The target is a TfoX N-terminal domain-containing protein from a Cytophagales bacterium.

Target sequence: MTSPSEVLASIAEQQPDVYKLGKTFGNPCLKLVSTNKVPVMAREASIVLKLPQETINMLLKEEGNRMYIPMTGKPMKEWLEVPDTYAHRWEALIGEATAFIQTS

Starting binder sequence: MNKEEIREALKSLSRADLEAIAEELSGDPAVKRIMIFYIEMDMDPDEFLALLEALPDPEAVERFYRIIFRYRNR

This is the structural model for those sequences.
Amino acid sequence: MTSPSEVLASIAEQQPDVYKLGKTFGNPCLKLVSTNKVPVMAREASIVLKLPQETINMLLKEEGNRMYIPMTGKPMKEWLEVPDTYAHRWEALIGEATAFIQTS
Amino acid sequence: MNKEEIREALKSLSRADLEAIAEELSGDPAVKRIMIFYIEMDMDPDEFLALLEALPDPEAVERFYRIIFRYRNR
Repeated sequence: MTSPSEVLASIAEQQPDVYKLGKTFGNPCLKLVSTNKVPVMAREASIVLKLPQETINMLLKEEGNRMYIPMTGKPMKEWLEVPDTYAHRWEALIGEATAFIQTS
Repeated sequence: MNKEEIREALKSLSRADLEAIAEELSGDPAVKRIMIFYIEMDMDPDEFLALLEALPDPEAVERFYRIIFRYRNR
């Protein structure tokens, strides 16, 4: 199974005009070429994406999805962690996250 | 220095100002990492301040606040 970081690397390779591969807070991530902002970062067995709250609320109904919690122990608004059990949906979610941060 | 003033200072600074501040923080690498995270993740200022206050080095956080206000007061 392809790891989360390998999925991000593949997307950056396929769409080099939109994304560049990078790191944020020690995590592999995609950065938008246009703004240098991060729509998604990779963890060992999951990705963490910036999404609209409506989308997050819907996805939280599915087992395993959860709010991203950094070292503070408090969830970050608009950041959802999606485990690799849903890896087949990651590319579509990354596109949604990208559209979201481009309109923000 | 109170949190409301820091929050307002952060909101008033451009991305270019924030990046310049991050470059000044090479001597406080834990603060610099959190500052870069704030910029790149477009983080809520209150969530950012919570990350900073979780650091075990209050002097580094205070040095950061002084830099923030120096940029705001230019």

All structures and outcomes here are computed, not measured, and each score reflects the predicted binding interface.

The first design changes binder Arg33 to Glu, and it is level by the score with the starting sequence, our initial reference. Arg33, in helix 3, rests against target Phe25. The Glu variant has no reliable pose, so we cannot tell what replaces that contact. The reference stays.

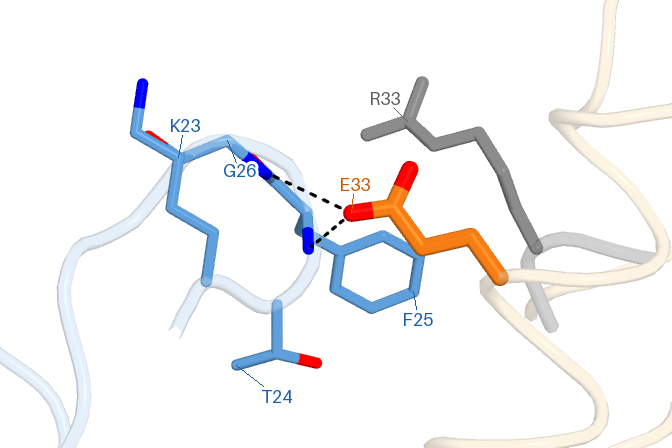
Binder Arg33 to Glu near target Thr24 and Phe25, with the old side chain in gray, the new one in orange and target residues in blue. These views use one predicted model apiece and draw its polar contacts as dashes; only those that persist from model to model count as bonds in the text.

Changing Leu55 to Phe leaves predicted binding about the same. This loop residue has no consistent contact with the target in the reference, and the variant's placement is too uncertain to say whether the ring finds one. We keep Leu.

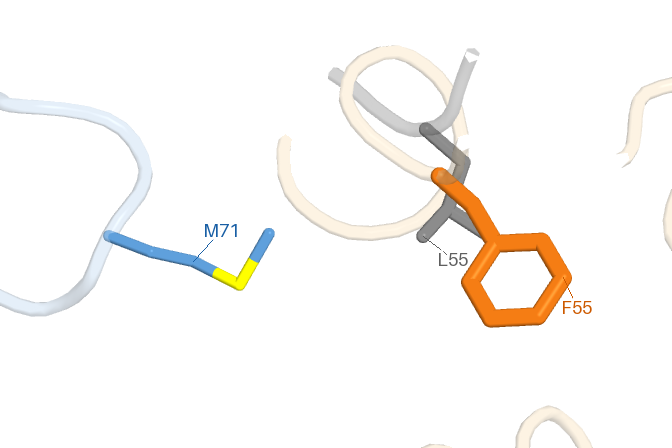
Binder Leu55 to Phe, shown with target Met71.

The next design combines Ile34 to Ala with Asp42 to Arg, and predicted binding is weaker. Ile34, in helix 3, leans on target Phe25, while Asp42, in the following loop, forms salt bridges with target Lys37 and Lys50. Ala offers less nonpolar surface, and Arg would bring a positive charge toward the lysines. Either could hurt, but the mutations come together and the pose is uncertain. Both are dropped.

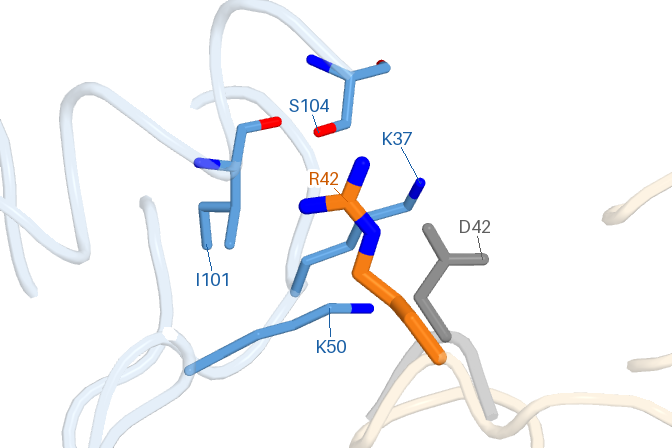
Binder Asp42 to Arg, overlaid on the earlier design's pose, near target Lys37 and Lys50.

With Leu51 to His, in helix 4, the design is superior by the score. Leu lies against Met71 and Thr72 in a target loop. His instead contacts Pro70, Thr72 and Lys74, and hydrogen-bonds to Thr72. Its ring can both pack and make a polar contact, which plausibly suits this partly polar loop.

The rest of the interface shifts too. Binder Ile34 reaches target Thr72, Ile36 meets Phe25, and binder Met41 gains Met76. Meanwhile binder Glu40 and Met41 lose their contacts with target Val38, and the Met41 backbone loses its hydrogen bond to Lys50. The His51 design becomes the reference.

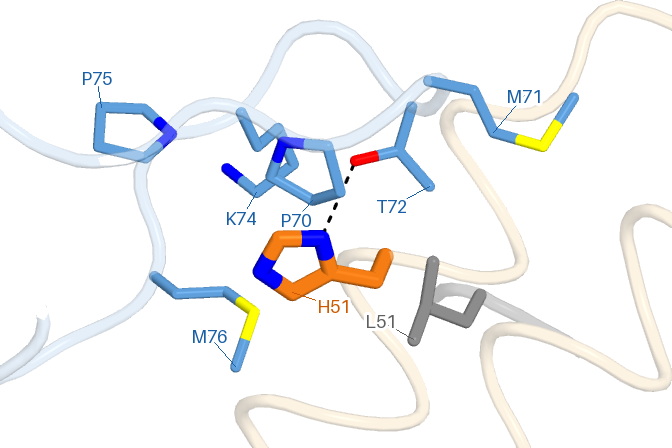
Binder Leu51 to His beside target Pro70, Met71, Thr72 and Lys74.

Changing Glu40 to Lys weakens predicted binding. In helix 3, Glu40 hydrogen-bonds to target Thr24 and pairs with Lys31, both on strands. Lys gives up these interactions and places its positive charge near Lys31, so repulsion is a likely contributor. Binder Met41 also loses touch with target Met76. The reference keeps Glu.

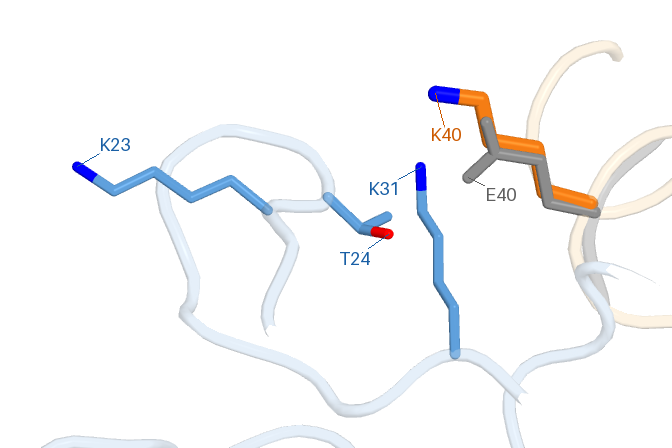
Binder Glu40 to Lys near target Thr24 and Lys31.

Asp42 to Glu makes no real difference to the score. The longer side chain preserves the salt bridge with target Lys37 and adds some packing against it. Either acid seems able to serve this lysine, and Asp stays.

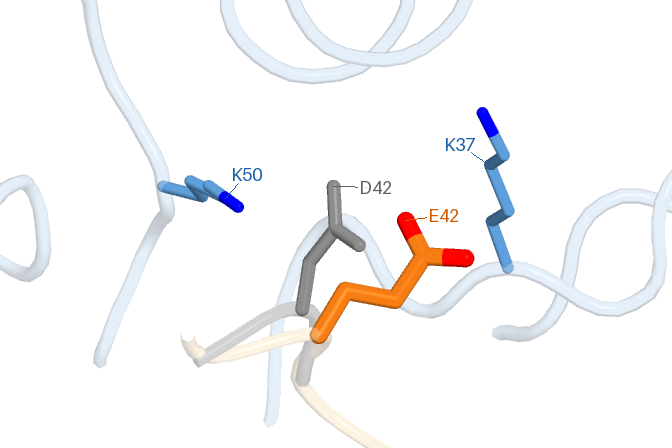
Binder Asp42 to Glu with target Lys37 and Lys50.

The design with Glu40 to Gln is also on a par with the reference. Gln keeps the hydrogen bond to target Thr24 and settles against that residue, but cannot form the salt bridge with Lys31. The bridge from binder Asp44 to target Lys77 disappears as well. Taken with the Lys variant, this suggests that position 40 can do without a negative charge but tolerates a positive one poorly. The reference is unchanged.

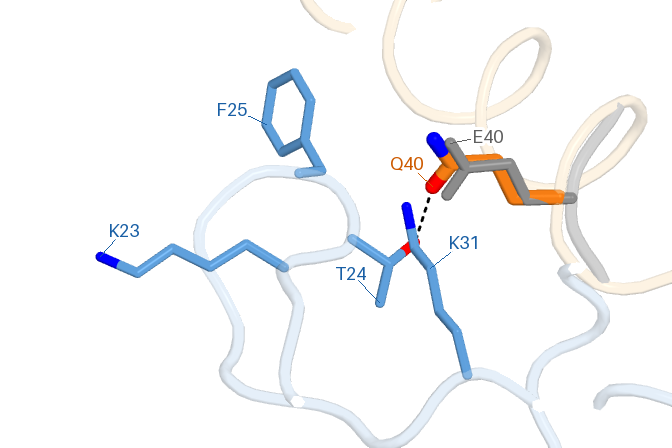
Binder Glu40 to Gln with target Thr24, Phe25 and Lys31.

When binder Met41 is changed to Lys, predicted binding is much weaker. This loop methionine sits against target Met76 and Trp79, a hydrophobic surface. The variant has no dependable pose, but a reasonable inference is that a charged amine is costly to bring into such a site. The mutation is discarded.

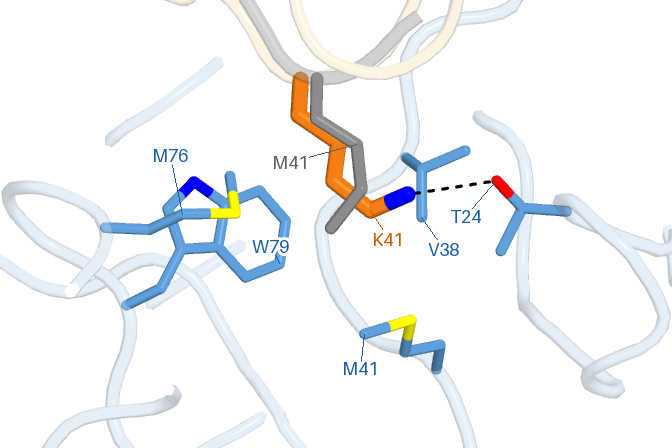
Binder Met41 to Lys among target Val38, Met41, Met76 and Trp79.

Pro29 to Phe together with Glu47 to Ile gives a design that is inferior by the score. Pro29, in helix 3, only grazes target Phe25. Glu47, in helix 4, lies along target Lys77 and hydrogen-bonds to its backbone, a bond that an Ile side chain cannot make. With an uncertain pose and paired mutations, we cannot assign the loss, and neither is kept.

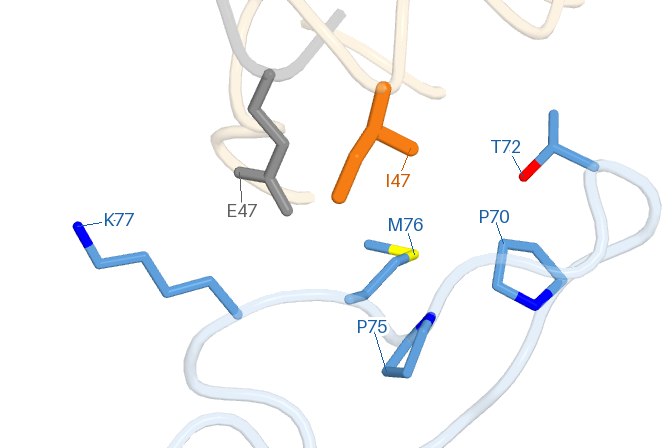
Binder Glu47 to Ile near target Met76 and Lys77.

Changing binder Met41 to Leu strengthens predicted binding. Leu retains the contacts with target Met76 and Trp79 and adds Val38. It is nonpolar like Met but branched and less flexible, and it appears to fit this hydrophobic patch more closely. This design, carrying His51 and Leu41, is the new reference.

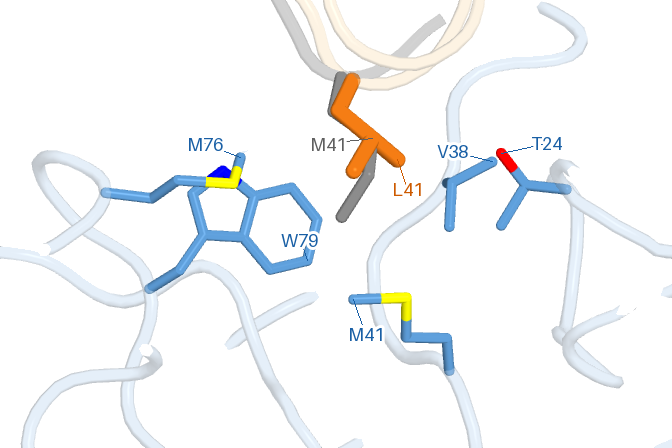
Binder Met41 to Leu among target Val38, Met41, Met76 and Trp79.

Ala50 to Glu, in helix 4, leaves the score essentially where it was. Ala only brushes target Lys74, and Glu does the same without forming a salt bridge. An opposite charge nearby evidently offers little here, and Ala remains.

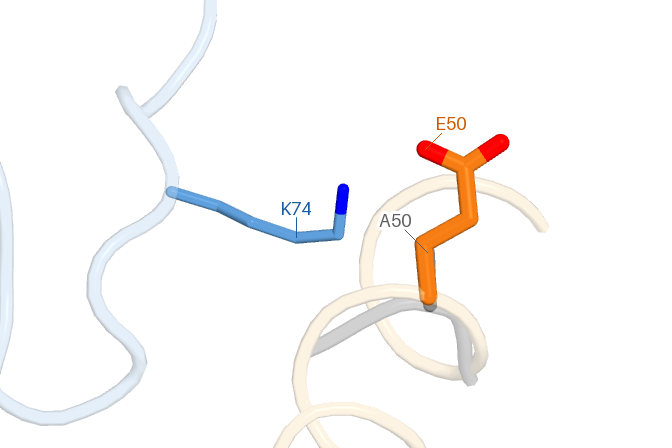
Binder Ala50 to Glu beside target Lys74.

With Met43 to Tyr, the design is far inferior by the score. Met43, in the loop before helix 4, contacts target Met76. Tyr keeps that contact, reaches Trp79 and hydrogen-bonds to the Lys77 backbone, but other binder residues lose ground. Leu41 parts from target Met76, Glu47 loses its own bond to the Lys77 backbone, and Leu55 loses a contact it has by now made with Thr72. The bulky ring may be gaining its contacts at the expense of the surrounding fit. Met stays.

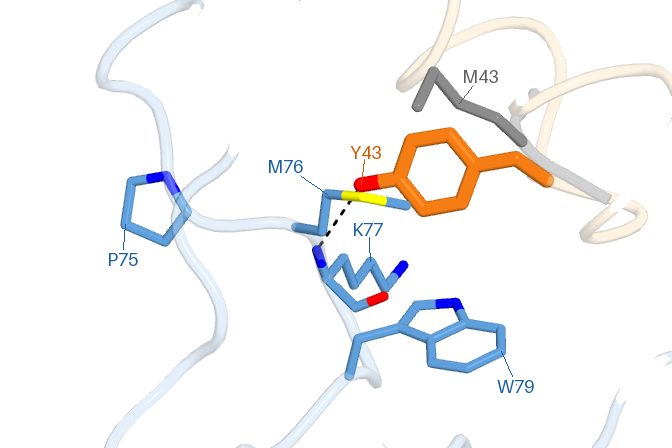
Binder Met43 to Tyr near target Met76, Lys77 and Trp79.

The next design pairs Arg33 to Leu with Glu40 to Gln, and predicted binding is much stronger. In the current reference, Arg33 touches target Phe25 and Met71. Leu keeps both and adds Pro70, placing a nonpolar side chain among nonpolar partners. Gln40 hydrogen-bonds to target Thr24 and rests on it, just as Glu does in this reference. Between them, binder Phe37 gains contacts with target Thr24 and Phe25, although Leu41 loses Met76.

Gln40 alone was neutral earlier, which points toward Leu33, but that was on a different background and Leu33 has not been tested alone. Both mutations pass into the new reference.

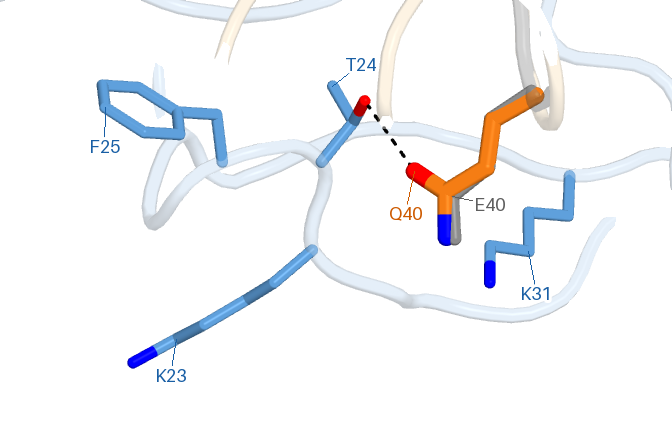
Binder Glu40 to Gln near target Thr24, Phe25 and Lys31.

Combining Pro29 to Trp with Phe37 to Leu makes predicted binding much weaker. Pro29 now rests on target Met71, whereas Trp finds no stable partner. Phe37, in helix 3, spans target Thr24, Phe25, Met41, Tyr68 and Met76, and the smaller Leu reaches only Pro70 and Met76. Binder Leu41 picks up target Met41 and Met76, but binder Lys32 loses Phe25 and Leu33 loses Pro70. Removing so central a ring is a plausible cause, though Trp29 may share the responsibility. The reference stands.

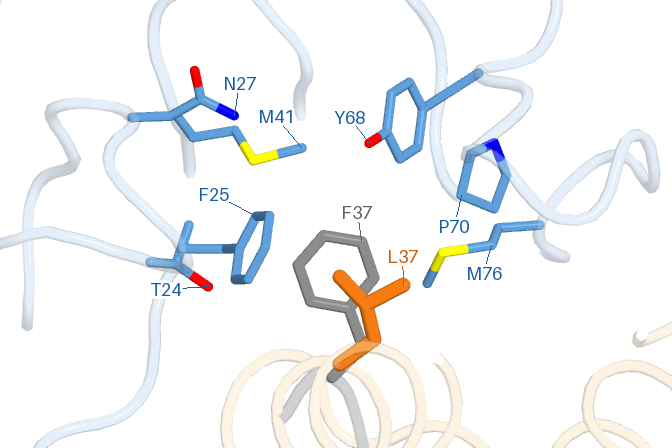
Binder Phe37 to Leu among target Thr24, Phe25, Met41, Tyr68, Pro70 and Met76.

Pro29 to Leu on its own is inferior by the score. The proline's contact with target Met71 gives way to glancing contacts with Phe25 and Met71, and the salt bridge from binder Asp44 to target Lys77 is lost. Proline's compact ring and restricted backbone may help seat this part of helix 3. That would fit the Phe and Trp designs too, although each carried another mutation. We keep Pro.

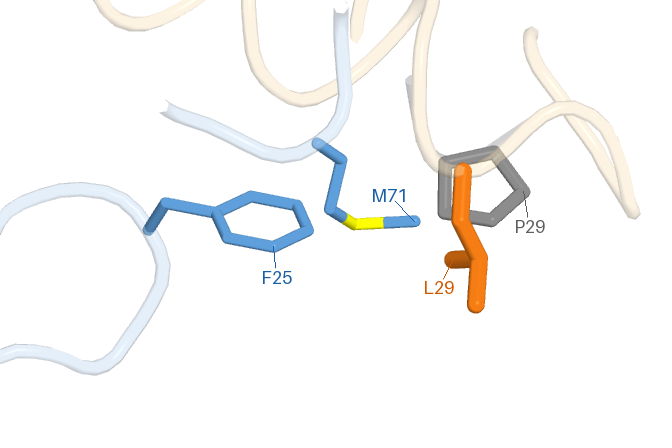
Binder Pro29 to Leu near target Phe25 and Met71.

Leu41 to Lys with Asp42 to Asn yields a design that is far inferior by the score. In the reference, Leu41 sits against target Val38 and Trp79, and Asp42 pairs with Lys37. The mutations put a charge at the hydrophobic position and remove the charge needed for the salt bridge. The pose is unreliable, but the result echoes the earlier large loss with Lys41 alone. The share due to Asn42 is unknown, and neither is retained.

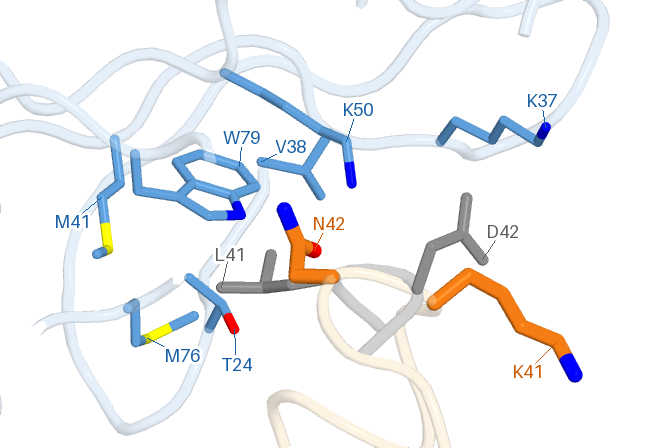
Binder Leu41 to Lys and Asp42 to Asn, overlaid on the earlier design's pose, near target Lys37, Val38, Lys50 and Trp79.

With Leu33 to Glu and Leu41 to Phe, predicted binding is much weaker. Glu33 keeps the contacts with target Phe25, Pro70 and Met71, and hydrogen-bonds to Tyr68 and the Met71 backbone. Phe41 keeps target Val38 and Trp79 and adds Thr24 and Met41. Binder Phe37 gains Trp79, but both it and Gln40 lose their packing against Thr24.

The added contacts do not account for the drop. Glu may pay for losing water among nonpolar residues, which would leave it inferior to Leu even though it matched the charged Arg earlier. Alternatively, Phe41 may crowd its neighbors. This design cannot separate the two, and the reference stays.

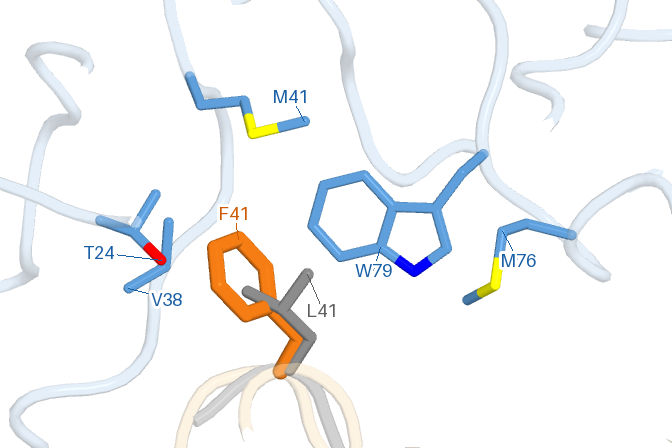
Binder Leu41 to Phe among target Thr24, Val38, Met41, Met76 and Trp79.

The best design overall carries Arg33 to Leu, Glu40 to Gln, Met41 to Leu and Leu51 to His. It is far superior to the start by the score, and its interface is predicted with confidence.

Final binder sequence: MNKEEIREALKSLSRADLEAIAEELSGDPAVKLIMIFYIQLDMDPDEFLAHLEALPDPEAVERFYRIIFRYRNR

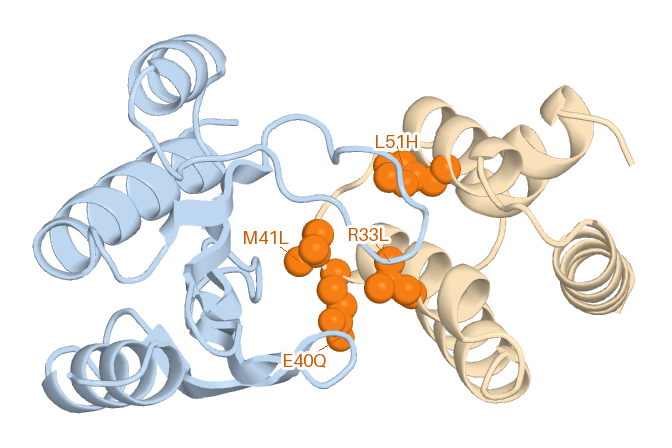
The final complex, with the target in pale blue, the binder in pale orange and side chains that differ from the start as orange spheres.

For this target, the predictions favor a hydrophobic core built on helix 3 and the loop after it. Binder Leu33 lies against target Phe25, Pro70 and Met71, and aromatic Phe37 spans the surface from Thr24 and Phe25 to Tyr68 and Met76, though the evidence for both comes from paired mutations. Position 41 favors a medium-sized nonpolar side chain, Leu over Met, against target Val38 and Trp79. Compact Pro29 suits target Met71, and flexible Met43 suits Met76.

Around that core, the predictions favor polar residues matched to specific target partners. His51 both packs and hydrogen-bonds at Thr72, Gln or Glu at position 40 bonds to Thr24, and Asp or Glu at position 42 pairs with Lys37. Binder Asp44 and Glu47 engage target Lys77, though neither is tested alone. The predictions argue against Lys at positions 40 and 41, Tyr at 43 and larger side chains at 29, and they give no reason to accept extra contacts that disturb the neighboring packing.